# Designing a minibinder for a DUF2147 protein

The target is a DUF2147 domain-containing protein from Pseudomonadota.

Target sequence: MKNATRATLLALACALLTPAAWAQSAAGTWKTIDDETKQAKALVQISEGADGQLSGRIVKLFNKPDAVCEKCDGANKGKPINGLTIVWGLKKDGEVWNGGEILDPKSGKVYSAKMKLVDGGSKLEVRGFLGVSLLGRTQVWERQ

Starting binder: SPNSPWLPRFKSNEEAIRLYRLYKRELKRDGFSPKEIAAYLRAQREIARRQLQSPALIRELKRQ

Structure prediction before any mutation:
């Protein structure tokens, strides 16, 4: 009885110490911030597809909730920005998600994208760029 | 748009010149060809032109 009790507590402690590496994910709801005004712009829901790629859809606009993607190309032209998929194709590459694209709905332009979790996973660094990462800009989104 | 959240934001002519020199140096270090470097620097000049609207800056960047 005493040895079985110790073995049970050790097994439970080992289970509680399993790595949380599989819980570290950019999936979830993120608040986007205008880096010049510091005001919230949107909520983006990031999800992982069956192929392991991340995508992100706008689920709320804090300003002009009825705005449409007037300058978008293809199937996105004229669609409501609320509900629009704006980031896609991100694949895990070590500690970053890489190889994706991000749409700026205001201009209709698409940039290369990468992202990584920072501040213990409470914030997401999202970088959009043209060709090379140096010709780009990083935004910091906040987990909701 | 030059005000896109994914394009570089240049706050002054001095900052644009400093970043232009930095990007040129880093592209050379990373092994890009002169033709590729010229194309990227041309794109950076156009972004700076639209944001700062300074013909003197563009002349200076071309001199670099």
């Amino acid at each position: 009885m005493k040895n079985a009790t110790r073995a049970t507590l050790l097994a439970l402690a080992c289970a509680l110490l399993t790595p949380a590496a599989w819980a570290q994910s950019a999936a979830g709801t993120w608040k986007t911030i205008d880096d010049e005004t510091k005001q919230a712009k949107a909520l983006v829901q990031i999800s992982e597809g069956a192929d392991g790629q991340l995508s992100g859809r706008i689920v709320k606009l804090f300003n002009k909730p009825d705005a449409v993607c007037e300058k978008c190309d293809g199937a996105n032209k004229g669609k409501p920005i609320n509900g629009l998929t704006i980031v896609w194709g991100l694949k895990k590459d070590g500690e970053v998600w890489n190889g994706g694209e991000i749409l700026d709905p205001k201009s209709g332009k698409v940039y290369s994208a990468k992202m990584k979790l920072v501040d213990g996973g409470s914030k997401l660094e999202v970088r959009g760029f043209l060709g090379v990462s140096l010709l780009g800009r990083t935004q910091v989104w906040e987990r909701q | 748009s030059p005000n896109s959240p994914w394009l570089p934001r240049f706050k002054s002519n001095e900052e644009a010149i400093r970043l232009y020199r930095l990007y040129k140096r880093e592209l050379k270090r990373d092994g890009f060809s002169p033709k590729e470097i010229a194309a990227y620097l041309r794109a950076q000049r156009e972004i700076a032109r639209r944001q700062l609207q300074s013909p003197a800056l563009i002349r200076e960047l071309k001199r670099q």

All structures and binding effects described here are computed rather than measured.

## The binder's N-terminal loop

Binder Pro5 rests against target Gln139 and shares a backbone hydrogen bond with it. Is the Pro5 to Ala design predicted to bind more tightly than the starting design, our initial reference?

Result: No, far less tightly, and the model cannot place it reliably. Proline's rigid ring probably helps hold the loop in shape.

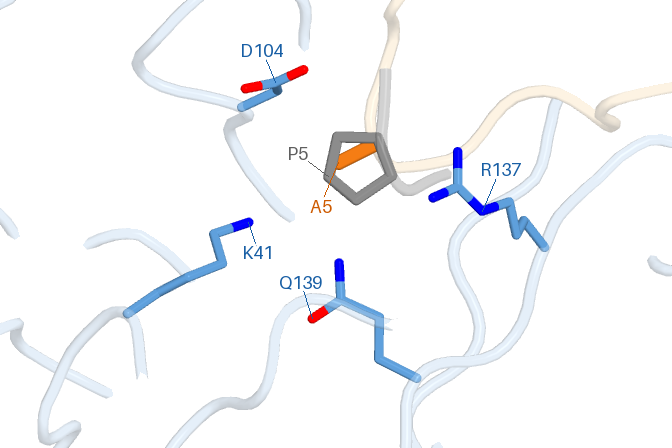
Pro5 to Ala near target Lys41, Asp104, Arg137 and Gln139, with the old side chain gray, the new one orange and target residues blue. The close-ups each come from a single predicted structure, whose polar contacts are dashed; the discussion ignores those that don't recur across predictions.

Binder Leu7 lies against target Tyr111 and Leu130. Is Leu7 to Tyr a good or bad idea for binding?

Result: A bad idea; predicted binding drops sharply, with no dependable pose. Tyrosine may be too large for this space.

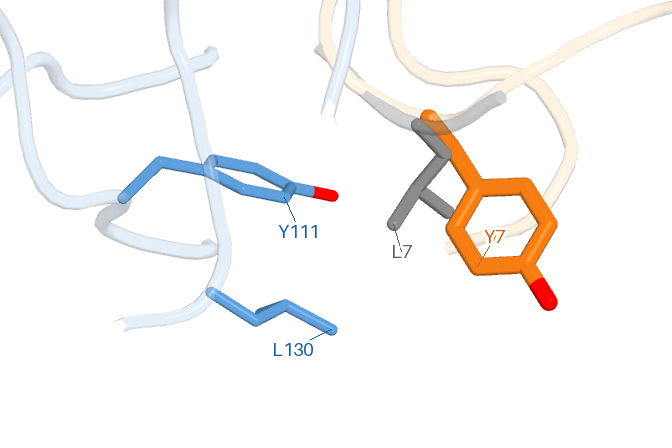
Leu7 to Tyr beside target Tyr111 and Leu130.

## The helices and their adjoining loops

Binder Phe32, in the loop between the helices, touches target Val132. What does Phe32 to Trp do to the interaction?

Result: It loosens the predicted interaction. Trp32 still meets Val132, but binder Tyr40 replaces Ile47 against target Leu135, and binder Arg9 approaches the like-charged target Arg137. The larger ring may shift how the helices sit.

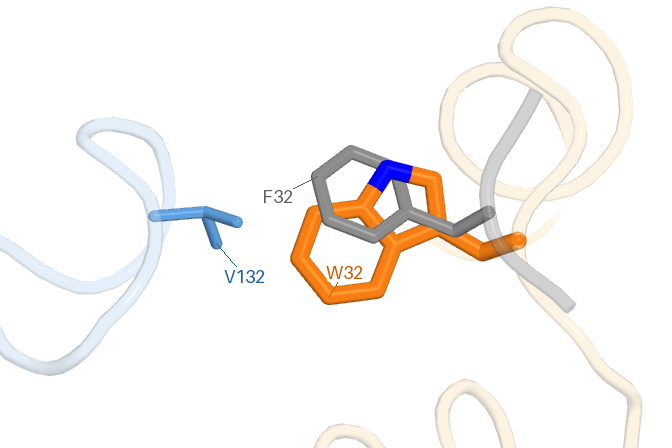
Phe32 to Trp beside target Val132.

Binder Gln53, in the loop after helix 2, makes no lasting target contact. Does the Gln53 to Gly design bind more tightly than the reference in the model?

Result: Yes, far more tightly, and it becomes the reference. Gly53 also stays clear of the target, but binder Tyr23 moves its hydrogen bond from the backbone of target Leu134 to that of Leu130 and gains contact with Val132. Binder Tyr40 leaves Val132, binder Ile47 leaves target Leu135, and binder Arg9 nears target Arg137. Glycine's backbone freedom may let the helices settle differently.

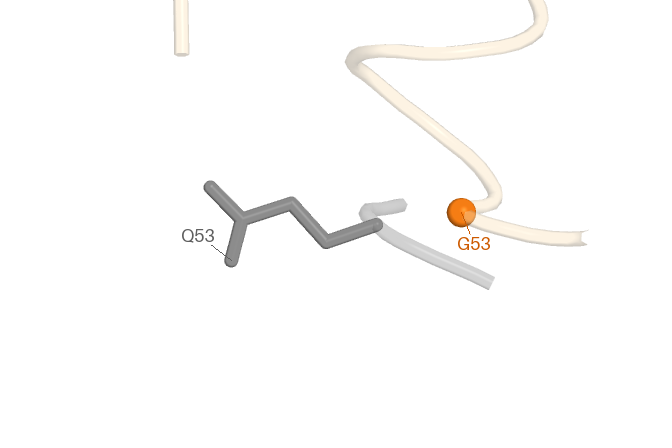
Gln53 to Gly, with no target residue close enough to draw.

Next door, binder Leu52 in helix 2 has no sustained contact with the target either. Leu52 to Arg: good idea or bad?

Result: Bad; predicted binding falls steeply and the pose becomes uncertain. Target contacts do not explain this, though a charge here could disturb the binder's own packing.

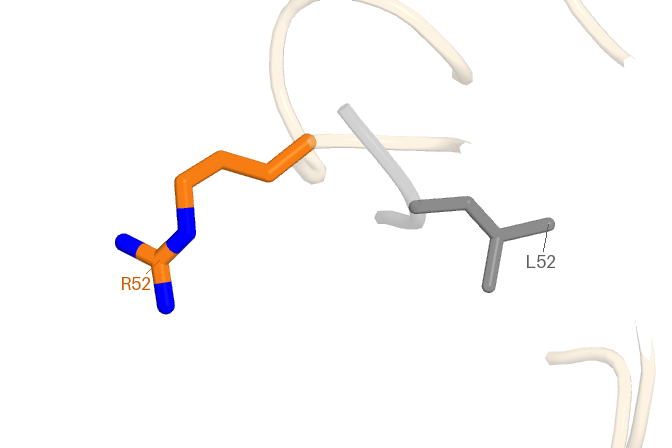
Leu52 to Arg, laid onto the earlier pose, with no target residue nearby.

Binder Lys35, also in helix 2, does not regularly touch the target. How does Lys35 to Glu affect the interaction?

Result: The predicted interaction loosens greatly. Glu35 makes no lasting contact, yet binder Tyr23 loses its hydrogen bond to target Leu130 and its contact with Val132. Binder Tyr40 returns to Val132, and binder Arg9 withdraws from target Arg137. Reversing the charge seems to undo much of the arrangement that came with Gly53.

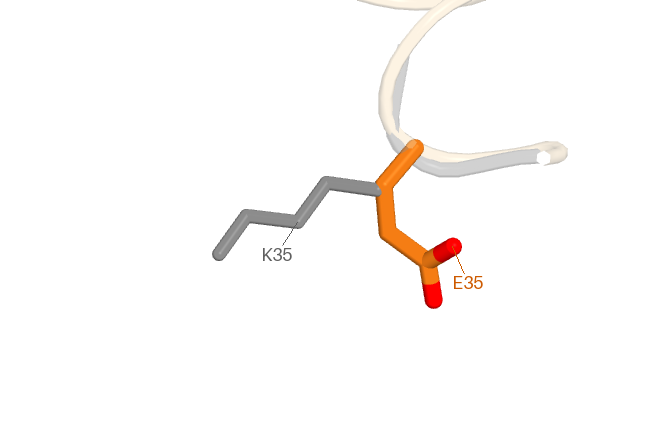
Lys35 to Glu, with the old binder laid onto the new pose and no target residue nearby.

Binder Tyr40, in helix 2, covers target Leu130 and Gly131. Is the Tyr40 to Ala design expected to bind more tightly than the reference?

Result: No, much less tightly. Ala40 keeps no regular target contact, suggesting that this particular reference leans on the ring's packing.

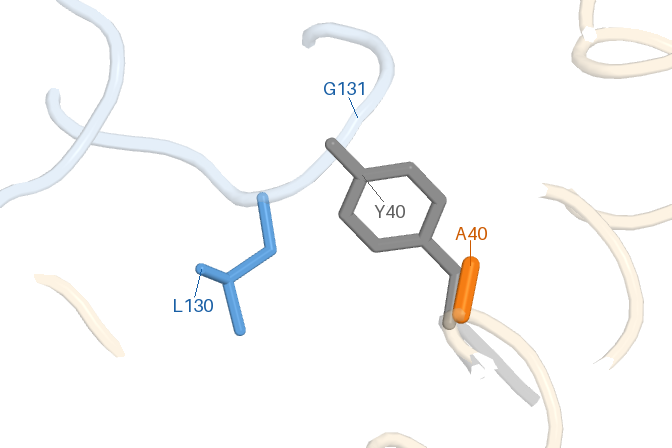
Tyr40 to Ala beside target Leu130 and Gly131.

Binder Leu22, in helix 1, sits against target Leu134. Is Leu22 to Ile a good or bad idea?

Result: A bad one; predicted affinity declines. Ile22 loses the contact with Leu134. Although equally hydrophobic, isoleucine branches closer to the backbone, which probably changes its reach.

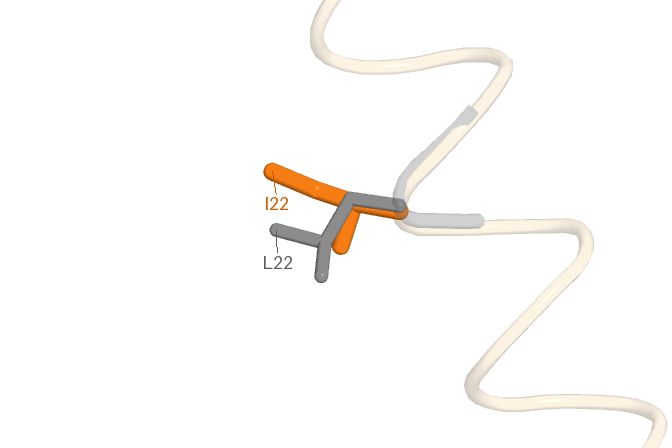
Leu22 to Ile, with the old binder laid onto the new pose and no target residue nearby.

## The loop beside target Tyr111

In the current reference, binder Leu7 touches target Tyr111 and forms a backbone hydrogen bond with target Arg137. What does Leu7 to His do to the interaction?

Result: It tightens the predicted interaction, and this design becomes the reference. His7 gives up the bond to Arg137 but both packs against Tyr111 and hydrogen-bonds to it. A compact polar ring may fit where the longer tyrosine did not, although tyrosine was tried before Gly53 was present.

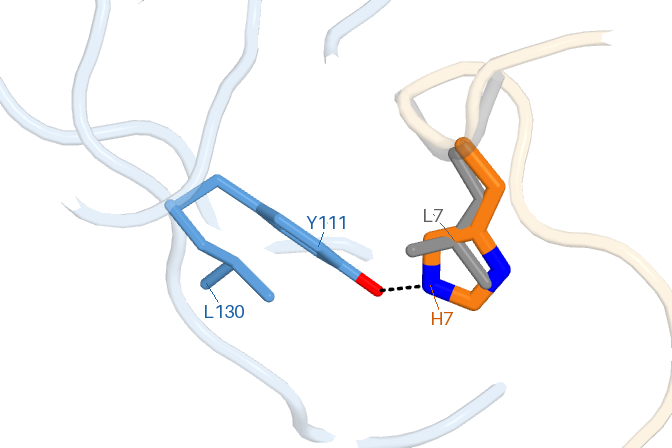
Leu7 to His beside target Tyr111 and Leu130.

## The helices and target residues 130 to 135

Binder Leu52 still has no lasting target contact. With His7 present, is the Leu52 to Arg design predicted to bind more tightly than the reference?

Result: No, far less tightly, again without a reliable pose. The repeat is consistent with a structural role for this leucine.

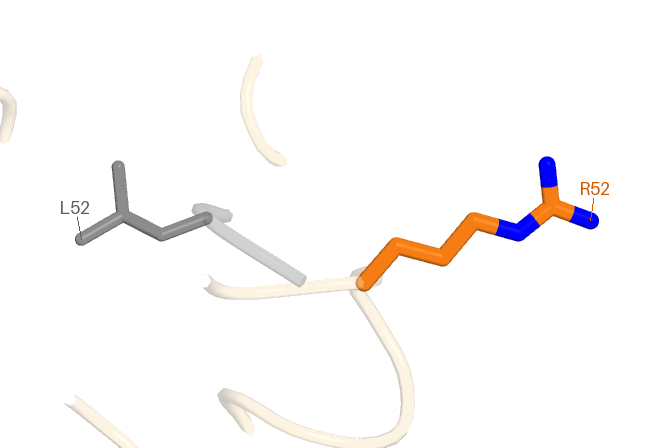
Leu52 to Arg in the His7 design, laid onto the earlier pose, with no target residue nearby.

Binder Ile47, in helix 2, only grazes target Leu130. Ile47 to Thr: good or bad for binding?

Result: Bad; predicted binding drops heavily, and no convincing placement emerges. So faint a contact hardly explains the loss. Threonine's smaller, polar side chain may weaken the binder's hydrophobic packing.

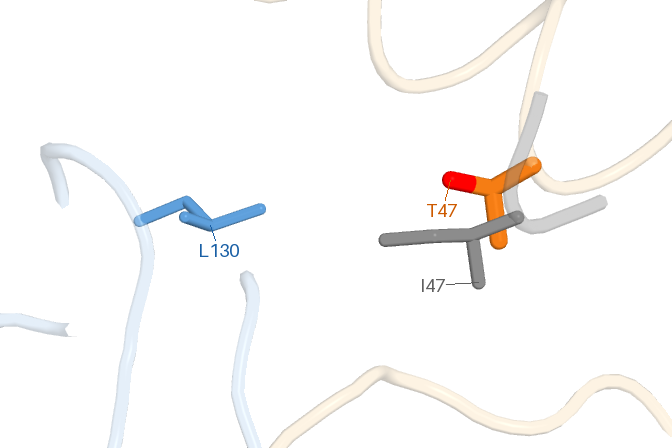
Ile47 to Thr beside target Leu130.

Binder Tyr40 continues to cover target Leu130 and Gly131. What happens to the interaction with Tyr40 to Ile?

Result: In the model it loosens greatly, and the pose is unresolved. Hydrophobicity alone appears insufficient here, and a branched side chain may sit poorly against Gly131.

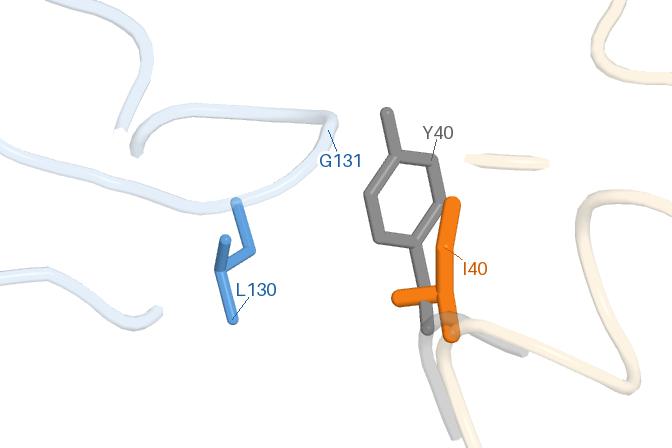
Tyr40 to Ile, laid onto the earlier pose, beside target Leu130 and Gly131.

Binder Leu27, in helix 1, nestles against target Gly131 and Val132. Does the Leu27 to Met design bind more tightly than the reference in the model?

Result: No, far less tightly, and its position on the target is uncertain. Flexible, unbranched methionine may not reproduce leucine's fit.

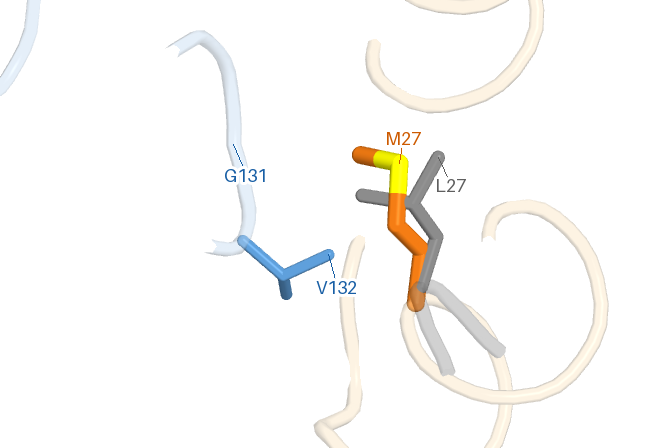
Leu27 to Met, laid onto the earlier pose, beside target Gly131 and Val132.

Binder Gln44, in helix 2, touches target Leu135 and hydrogen-bonds to its backbone. Is Gln44 to Phe a good or bad idea?

Result: A good idea; predicted affinity rises, and this design becomes the reference. Phe44 loses the hydrogen bond but stays against Leu135, which binder Ile47 now contacts too. Burying this leucine in nonpolar surroundings seems to outweigh the lost bond.

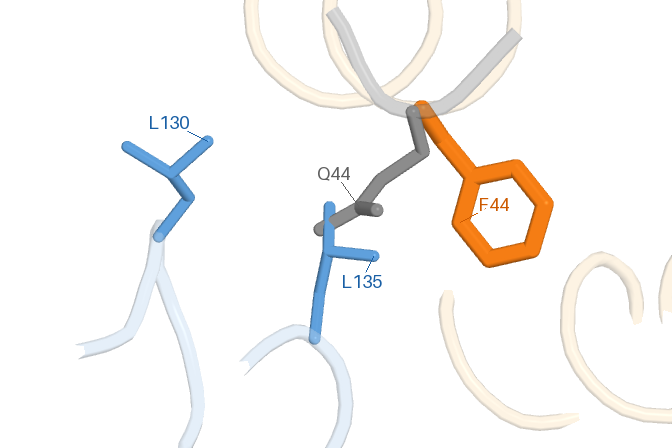
Gln44 to Phe beside target Leu130 and Leu135.

Binder Glu26, in helix 1, just brushes target Val132 and Leu134. What does Glu26 to Ile do to the interaction?

Result: Nothing notable; the predicted interaction holds, and the reference keeps Glu26. Ile26 packs against Val132 while binder Asp30 loses its contact there, so the changes may cancel.

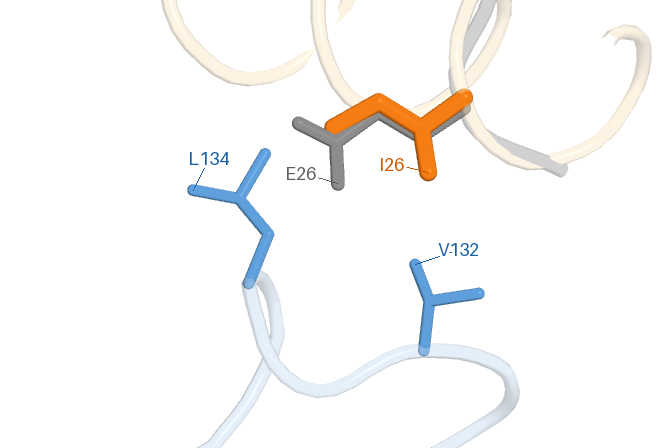
Glu26 to Ile beside target Val132 and Leu134.

With Phe44 in place, binder Tyr40 still lies over target Leu130 and Gly131. Is the Tyr40 to Ser design predicted to bind more tightly than the reference?

Result: No, about as tightly, and Tyr40 is retained. Ser40 only skims target Gly131 and Leu135, so its contacts do not explain why it fares better than alanine or isoleucine. Phe44 may make the tyrosine less necessary, but those substitutions were never tried alongside it.

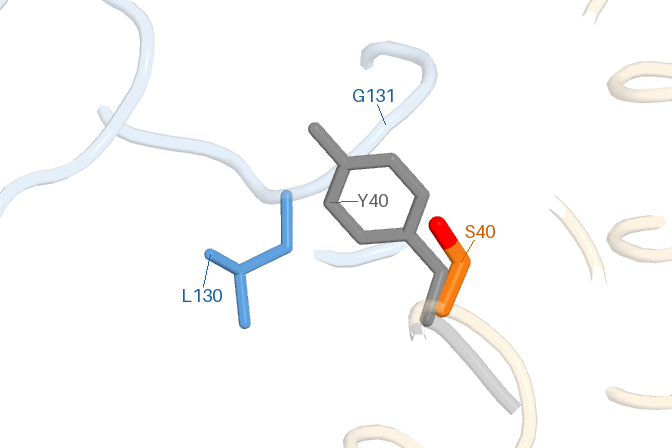
Tyr40 to Ser beside target Leu130 and Gly131.

## What the target wants from a binder

The best design carries Leu7 to His, Gln44 to Phe and Gln53 to Gly. It is predicted to bind far better than the starting design, with a confidently modelled interface.

Final binder: SPNSPWHPRFKSNEEAIRLYRLYKRELKRDGFSPKEIAAYLRAFREIARRQLGSPALIRELKRQ

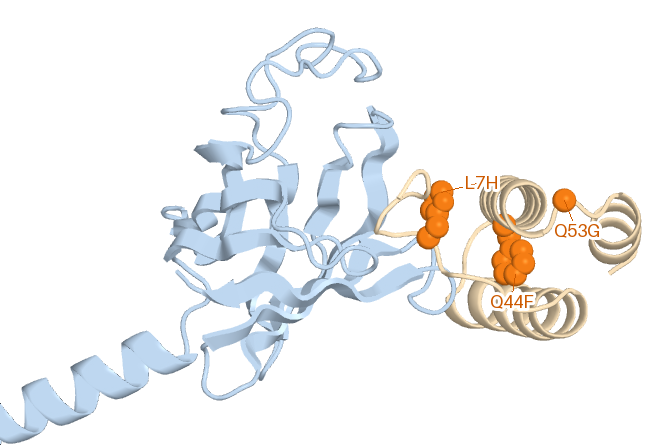
The final complex, with the target pale blue, the binder pale orange and side chains that differ from the start shown as orange spheres.

In the binder's N-terminal loop, the predictions favor rigid Pro5 against target Gln139 and compact, polar His7 against target Tyr111. Binder Trp6 lies across target Ile102, Tyr111, Val126, Arg127, Gly128 and Gln139 and makes a backbone hydrogen bond with Arg137, while binder Arg9 forms a salt bridge with target Glu36. Both look important, though neither was varied.

Around the target's hydrophobic loop, the predictions favor well-fitted nonpolar binder side chains: Leu22 on Leu134, Leu27 on Gly131 and Val132, Phe32 on Gly131, and Phe44 and Ile47 on Leu135. Binder Tyr23, also never varied, adds packing and a hydrogen bond to the target's Leu130 backbone. Binder position 26 tolerates isoleucine, and position 40 accepts tyrosine or, with Phe44 present, serine. Away from the interface, Lys35, Leu52 and Gly53 are favored.

The predictions argue against alanine at binder position 5, larger rings at 7 and 32, isoleucine at 22, methionine at 27, glutamate at 35, threonine at 47 and arginine at 52. Alanine and isoleucine at 40 are also disfavored, at least without Phe44.